# Side-chain replacements in a minibinder against VspR

A methionine sits in the middle of a largely helical site on VspR, a transcriptional regulator from Pseudomonas, with nonpolar side chains beside it and several arginines farther out. The binder examined here was a helical protein of 66 residues. All complexes were modeled, so every contact and binding outcome is a prediction, not a measurement.

Target sequence: MKPASFALDRHVYELLQSGELDSFTCRGLRDAYARSYGVAREHTSDLRRYIFRQILRLERIEWVVRDPEKRGRDQLYHLQDLPPSVNLRLIDEGYQFFAPRAELPADDTEKGASTNEHTARRLQAMVKETRLDFLTSMGEAERYKQLLEDLPHLHSKLESDYVEARDRSSRLLGHLKAVEKTLKILGIE

Starting binder: SREELIEELRFLKEFFEILLEIYIERVKKSRKEGGTEEEREKMRQIARLIFSFGGEMVEVMKKLAQ

This is the structural model for those sequences.
Amino acid sequence: MKPASFALDRHVYELLQSGELDSFTCRGLRDAYARSYGVAREHTSDLRRYIFRQILRLERIEWVVRDPEKRGRDQLYHLQDLPPSVNLRLIDEGYQFFAPRAELPADDTEKGASTNEHTARRLQAMVKETRLDFLTSMGEAERYKQLLEDLPHLHSKLESDYVEARDRSSRLLGHLKAVEKTLKILGIE
Amino acid sequence: SREELIEELRFLKEFFEILLEIYIERVKKSRKEGGTEEEREKMRQIARLIFSFGGEMVEVMKKLAQ
Repeated sequence: MKPASFALDRHVYELLQSGELDSFTCRGLRDAYARSYGVAREHTSDLRRYIFRQILRLERIEWVVRDPEKRGRDQLYHLQDLPPSVNLRLIDEGYQFFAPRAELPADDTEKGASTNEHTARRLQAMVKETRLDFLTSMGEAERYKQLLEDLPHLHSKLESDYVEARDRSSRLLGHLKAVEKTLKILGIE
Repeated sequence: SREELIEELRFLKEFFEILLEIYIERVKKSRKEGGTEEEREKMRQIARLIFSFGGEMVEVMKKLAQ
């Protein structure tokens, strides 16, 4: 059984391995990211959302866990040991550039028949990545929905965040279904 | 946001490229060996996906140009 591949922003990986962020908030990780890698102030809000999505991805694979104390936007997260079942792949096009996956696992594909295998592996990797991103976005939307239900006086402050997360979730579900449909059309399951 | 649109375009570009590779490969095979009606229907389904995602790419690029 081939281990699941997990693509992670190299900068996020470096921050988590620094030993200085055993426990952190989304704001704390964002600030460390911006300081260490030079993200301009006008992108702080987008960076916060990017970092939040990375934290949720890490939580889904149990590399990070939520502190049981509910804190809203200042939620505390705790770094765990990297699960041995995770095949980590570091990417350099993290926040500042989400280039198309420039390279699936390097493949010294022989000419001819191995082109079909290469394409199938790209699609399968895309399903796994898209599924993780969809689940992450769904968790984000659910968290905002719960906050709006629990704290209705914050509705005007959080509604656009909820709508944005929900809309992203819907787009990612559509992407996931399209890639899965393509695999089904090709007879790759 | 602009960063979200760039992320969306990255996915769309990669998926579109994969769909085109599949389509071209199957056209070449069909030309050499002939094709069944089942294979032609699969080709039509893939072509519809190519058209749909090409349209989405154009819409995202329009938003980025604003």

That methionine, target Met126, lay against Phe11, Glu14, Phe15 and Ile18 of the binder's first helix, while the second helix touched target Ala178 and Ile185. Each variant was compared with its parent, the best design up to that point.

## I18Q

The I18Q variant was predicted to bind far less strongly. In the parent, Ile18 of the first helix rested against target Arg122, Leu123 and Met126, whereas the variant could not be placed reliably. A polar amide probably made a poor substitute on this mostly hydrocarbon surface, and the parent was kept.

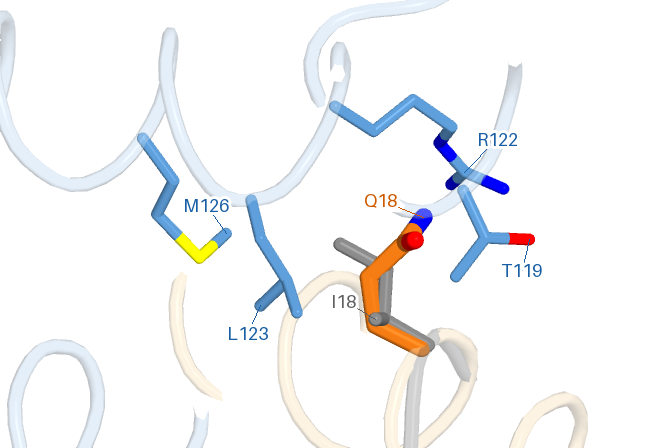
I18Q overlaid on the parent's pose near target Arg122, Leu123 and Met126, with the old side chain gray, the new one orange and target residues blue. The close-ups each come from a single predicted structure, whose polar contacts are dashed; the text follows the consensus of the predictions, so the two can differ.

## E3R, R10F, F15R and L49Y

With these four replacements, predicted binding suffered badly, and none was kept. Binder Phe15 had nestled among target Leu123, Met126, Ala178, Val179 and Thr182, while Glu3 lay near target Asp46, and Arg10 and Leu49 made only glancing contact. No dependable pose emerged. Putting a charge into the phenylalanine's pocket was a plausible cause, although it was not tested alone.

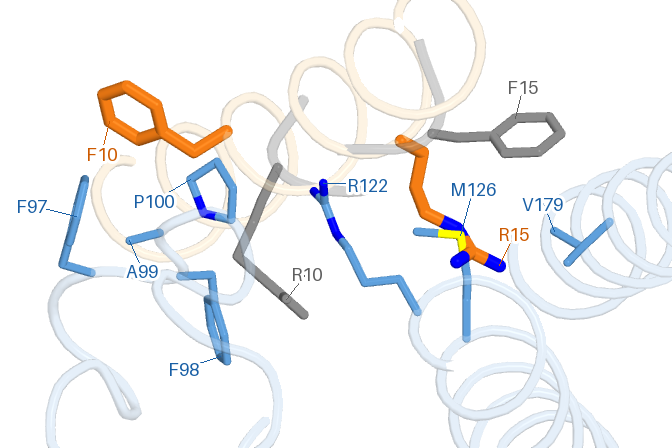
F15R and R10F overlaid on the parent's pose, with target Phe98, Met126 and Val179.

## E25H

Modeled binding after E25H remained comparable. Glu25, late in the binder's first helix, had grazed target Asn116, and histidine lay more fully against it. The added contact brought no evident gain, so glutamate stayed.

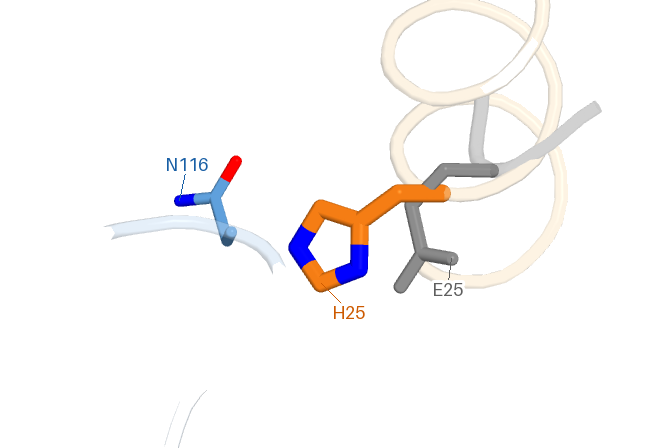
E25H beside target Asn116.

## I6W

The I6W change seemed to do nothing to predicted binding and was dropped. Neither side chain held a steady contact with the target, which suggests that the larger ring had nothing to fill. Elsewhere, binder Glu8 settled against target Arg171.

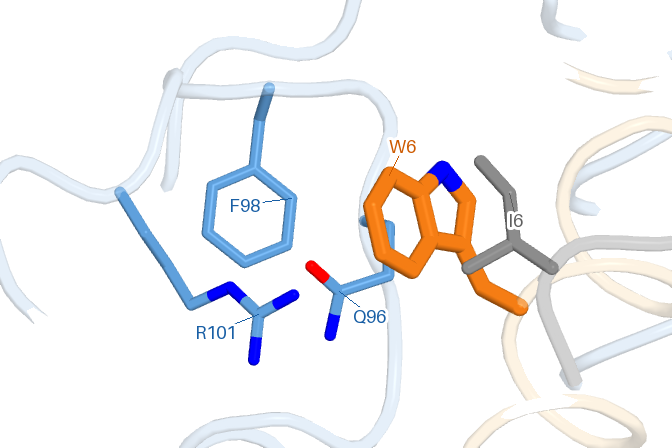
I6W with target Gln96, Phe98 and Arg101.

## E4R, R10V, F11T and E14V

This combination gave a far looser predicted binder, with no trustworthy pose, and was discarded. Binder Phe11 had covered target Met126, His175 and Val179, and Glu14 had also leaned on the methionine. Short, branched side chains may have left that patch uncovered. The replacements at Glu4, next to target Glu164, and Arg10, which skimmed target Phe98, could also have contributed.

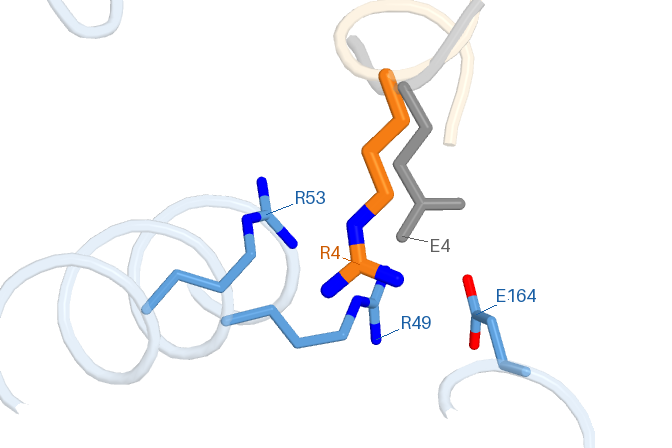
E4R overlaid on the parent's pose, with target Arg49, Arg53 and Glu164.

## E4V

E4V made computed binding no different, and the parent stood. Valine removed a negative charge from beside target Glu164 and only brushed target Arg171, which gained a salt bridge to binder Glu7. Relief of repulsion may have been offset by lost packing.

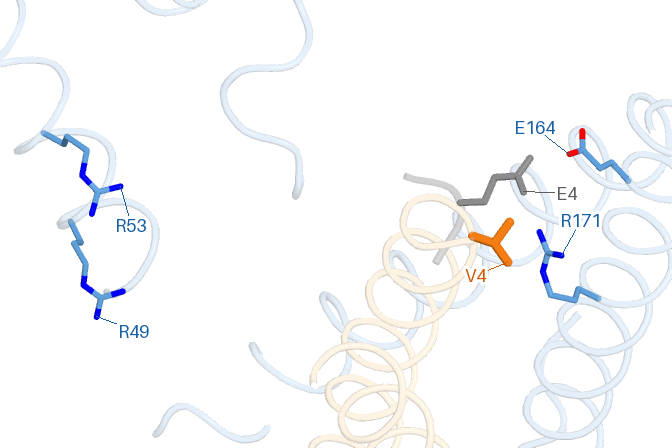
E4V with target Arg49, Arg53, Glu164 and Arg171.

## S1Y, E7F, F15L and R26W

This variant was expected to bind less strongly and was set aside. Binder position 7 traded salt bridges with target Arg53 and Arg168 for contact with Leu172. The smaller Leu15 reached only target Met126 in the pocket that phenylalanine had filled, while binder positions 1 and 26 contributed little before or after. The binder also shifted, separating its Glu8 from target Arg171 and its Ile18 from target Met126. Any of these losses could have mattered.

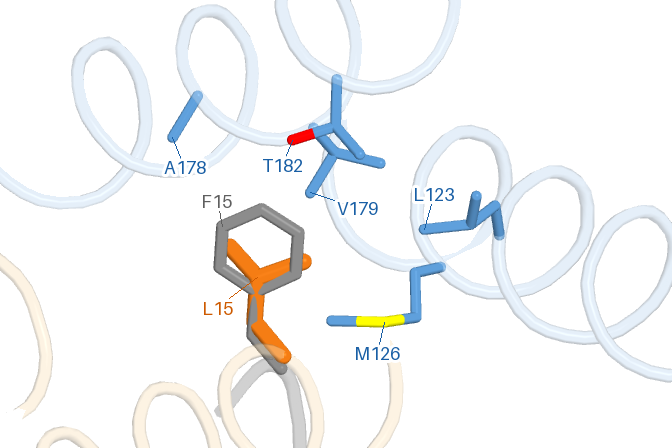
F15L with the parent overlaid on the new pose, among target Leu123, Met126, Ala178, Val179 and Thr182.

## R10N, F11I, R26N and F53L

With this set, predicted binding was essentially unaffected. In a shifted pose, binder Ile11 met target Arg49 and His175, Leu53 lost the contact with target Ala178, and neither asparagine engaged the target. Binder Glu7 also lost its salt bridge to target Arg168, and Glu8 its hydrogen bond to target His175. The contacts did not explain why so many losses were tolerated. The parent was retained.

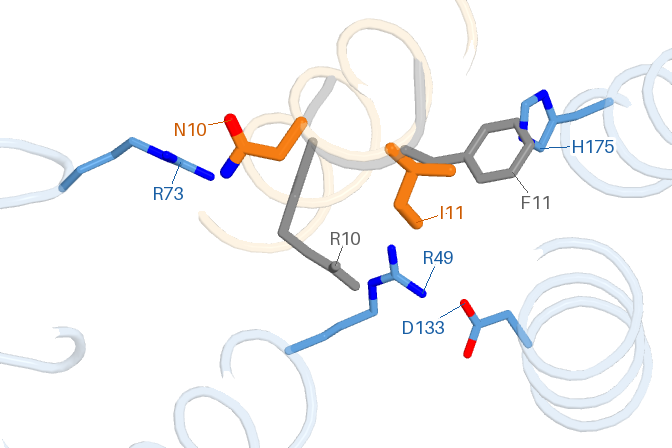
F11I and R10N with the parent overlaid on the new pose, near target Arg49, Asp133 and His175.

## E7N, I18V, Q45M and L49A

Modeled binding after these replacements deteriorated, and they were not kept. Neutral asparagine could not reproduce binder Glu7's salt bridges, and valine shortened the side chain facing target Leu123 and Met126. On the second helix, Gln45 had touched target Ile185, as had Leu49 faintly. The new pose was uncertain, and no single cause could be assigned.

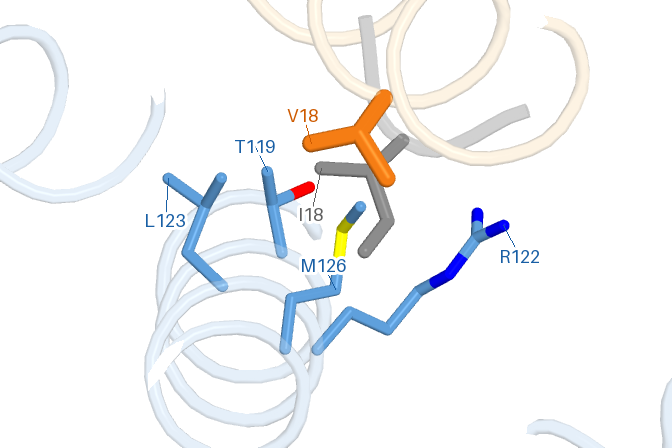
I18V with target Thr119, Arg122, Leu123 and Met126.

## E8D, F11R, E14I and Q45I

These changes seemed to hurt predicted binding, so the parent remained. Binder Asp8 paired with target Arg168 and Arg171, and both isoleucines preserved their predecessors' contacts. Binder Arg11 formed a salt bridge with target Asp133 but also approached the positive Arg168. As the pose moved, the second helix gained contacts, yet binder Phe15 lost target Ala178 and Thr182, and binder Ile18 lost target Met126. The new pairings apparently did not repay the disturbed packing.

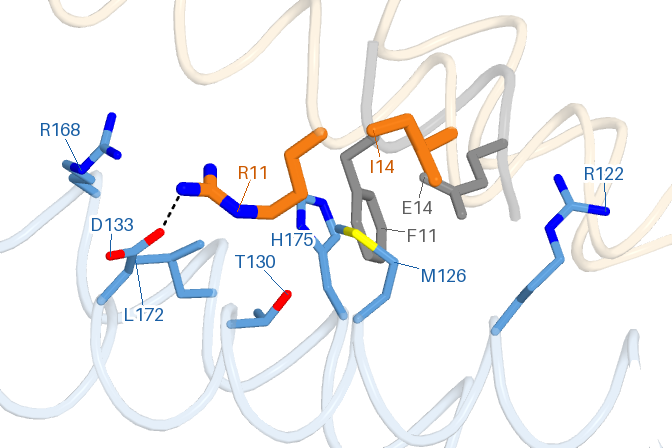
F11R and E14I with target Met126, Thr130, Asp133 and Arg168.

## E3P, E7K, I18G and K42M

The result was a much looser predicted binder that could not be positioned with confidence, and it was rejected. Binder Lys7 reversed a charge facing target Arg53 and Arg168, Gly18 removed a nonpolar side chain, and both glycine and proline can destabilize helices. Met42 replaced a lysine that had rested on target Ile185. These effects could not be separated.

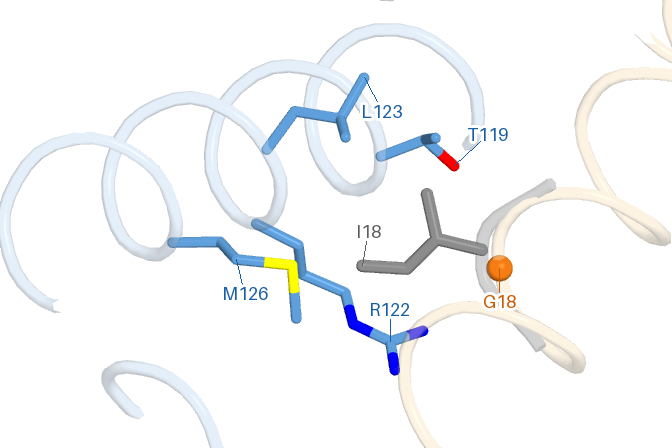
I18G overlaid on the parent's pose, with target Arg122, Leu123 and Met126.

## F11W

F11W made predicted binding stronger. Tryptophan kept the phenylalanine's contacts with target Met126, His175 and Val179 and added a hydrogen bond to Thr130. The pose adjusted, and binder Glu8 came to lie against target Arg171. An indole offers both a broad nonpolar face and an NH donor, which likely suited a hydrophobic patch with a hydroxyl at its edge. This variant became the parent.

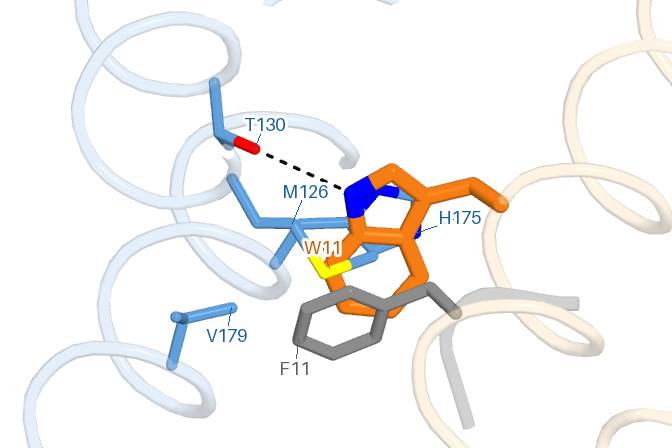
F11W with target Met126, Thr130, His175 and Val179.

## I46M

The I46M variant was predicted to bind less strongly. From the second helix, methionine reached target Leu186 as well as Ile185, but the binder moved. Its Leu19 gained contact with target Thr182 while its Phe15 lost target Leu123. Extra reach at the rim may have cost fit at the center, and isoleucine stayed.

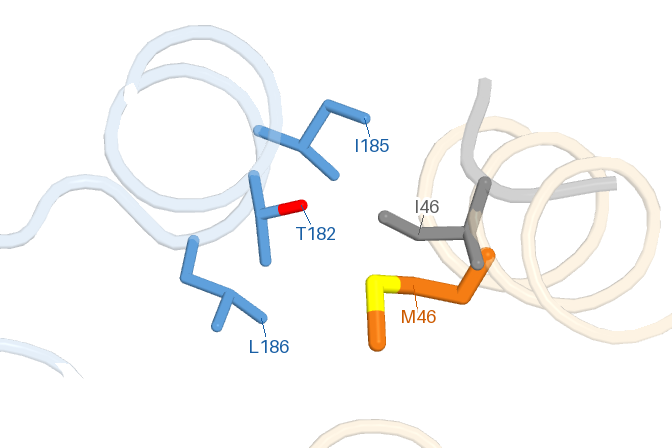
I46M with target Thr182, Ile185 and Leu186.

## I18E

With I18E, computed binding suffered severely, and the parent was kept. Isoleucine had lain against target Arg122 and Leu123, and the variant had no reliable pose. A nearby arginine might seem to invite an acid, but this result and I18Q together suggested that the position needed nonpolar contact, including with the arginine's hydrocarbon stem.

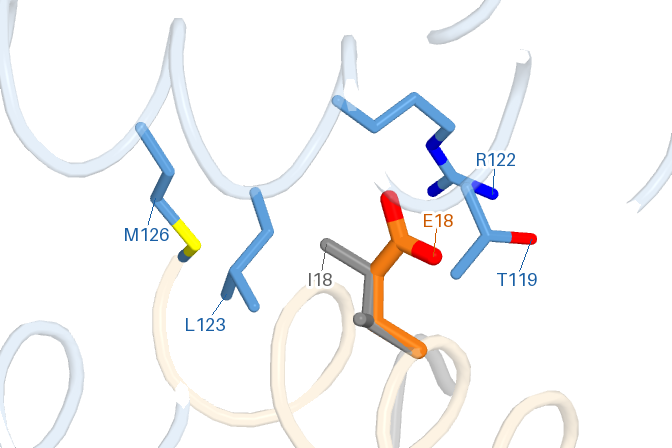
I18E overlaid on the parent's pose, with target Thr119, Arg122, Leu123 and Met126.

## R10K

Predicted binding after R10K remained comparable. Arginine had no steady partner in this parent, and lysine touched target Phe98 in a shifted pose. The charge was unchanged and the contact apparently added little, so arginine was retained.

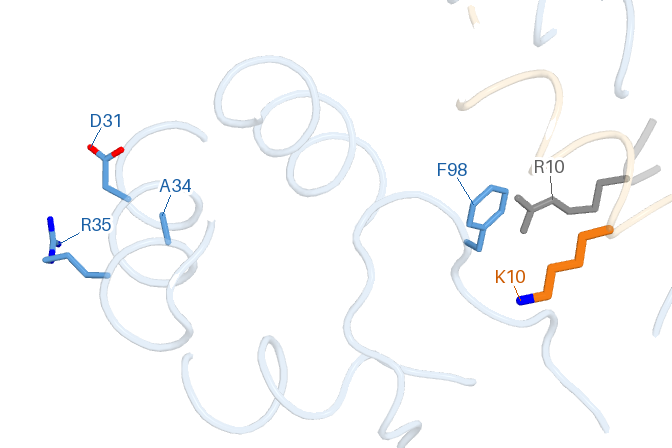
R10K with target Asp31, Arg35 and Phe98.

## E3L

The E3L change seemed to help predicted binding. Glu3, near the start of the binder's first helix, had no lasting contact in the parent, whereas leucine tucked against target Tyr50 and Tyr95. The binder shifted, its Glu7 regaining a salt bridge with target Arg53 and its Glu8 easing off target Arg171. Covering the aromatic rings probably supplied an additional hydrophobic anchor. Leu3 was carried forward with Trp11.

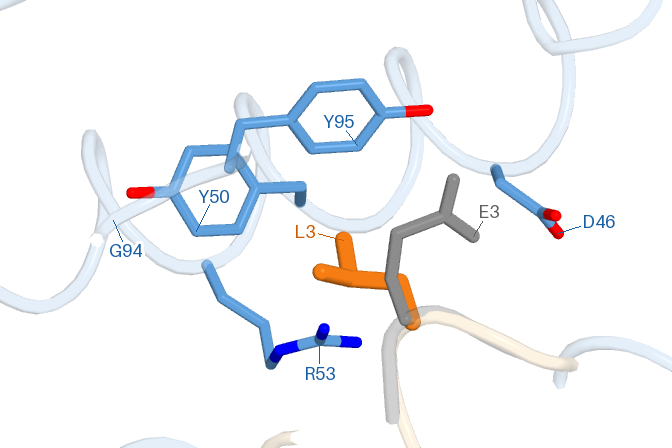
E3L with the parent overlaid on the new pose, near target Asp46, Tyr50, Arg53 and Tyr95.

## E8L, F15Y, E17D and I18E

This combination produced a far looser predicted binder and was discarded. Binder Tyr15 formed hydrogen bonds to target Thr182 and the backbone of Ala178, while binder Glu18 bonded to target Thr119 and paired with Arg122. Leu8 exchanged a hydrogen bond to target His175 for packing against Arg171, and Asp17 found no steady partner. Binder Leu3 also lost target Tyr50, and Glu21 lost its salt bridge to target Arg122. Polar groups must shed water to enter an interface, and the new bonds may not have covered that cost.

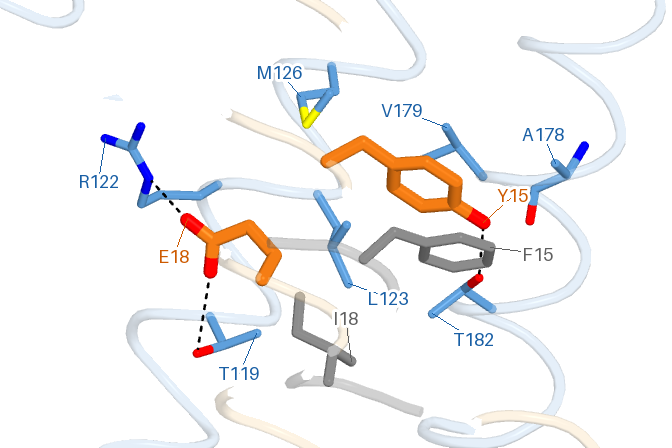
F15Y and I18E with target Thr119, Arg122, Ala178 and Thr182.

## E4A, I6E, E8N and K32R

Together, these replacements made modeled binding stronger, and all were kept. Binder Ala4 removed a like charge from beside target Glu164, giving up a salt bridge to Arg53. Binder Glu6 lay against target Phe97, Asn8 kept the hydrogen bond to target His175 while touching Arg171, and Arg32 made no steady contact. Binder Ser1 gained a hydrogen bond to target Glu164, and binder Glu7 left target Arg53 to lie along Arg168, though near the negative Asp133. A better polar fit was a plausible explanation, but no replacement could be credited alone, particularly as removing Glu4 by E4V had changed little.

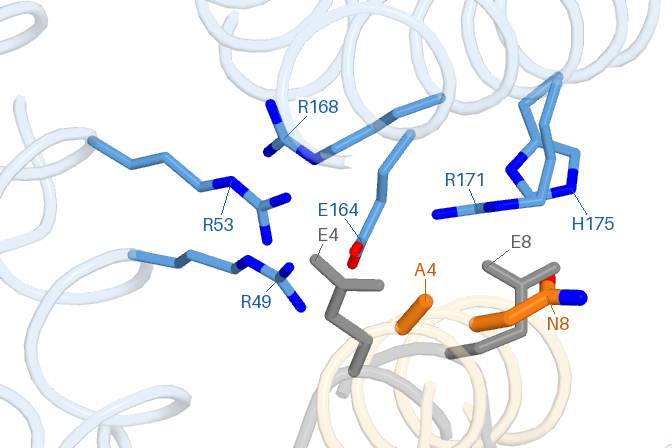
E4A and E8N with target Arg53, Glu164, Arg171 and His175.

## The resulting design and what VspR favored

This last variant was the best overall, carrying E3L, E4A, I6E, E8N, F11W and K32R. It was predicted to bind far better than the starting binder, and its interface was modeled with confidence.

Final binder: SRLALEENLRWLKEFFEILLEIYIERVKKSRREGGTEEEREKMRQIARLIFSFGGEMVEVMKKLAQ

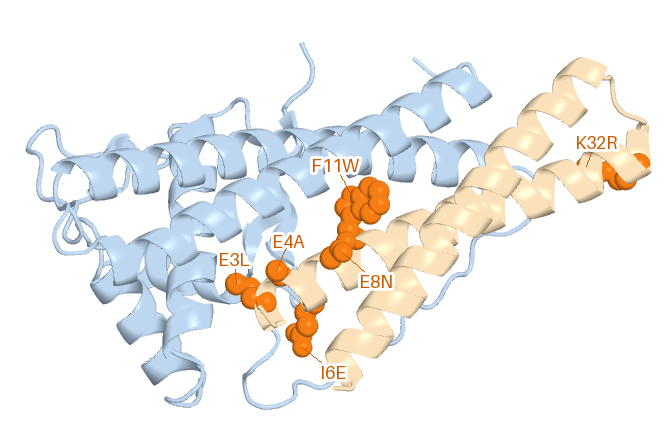
The final complex, with the target pale blue, the binder pale orange and the side chains that differ from the start as orange spheres.

The predictions favored a nonpolar stripe along the binder's first helix. Single replacements supported leucine at position 3 against target Tyr50 and Tyr95, tryptophan at 11 beside target Met126 and Thr130, and isoleucine at 18 against target Arg122 and Leu123. Phenylalanine at 15 and glutamate at 7 also appeared worth keeping, since every variant that altered either fared worse, although always alongside other replacements.

Around that stripe, the favored design matched binder Glu7 to target Arg168 and Arg171, and binder Glu14, Glu17 and Glu21 to target Arg122. Its Asn8 formed a hydrogen bond with target His175, and its second helix covered target Ile185, where isoleucine at position 46 outperformed methionine. The models argued most clearly against polar or charged side chains at position 18, and more tentatively against any new contact gained at the expense of the packing around binder Phe15.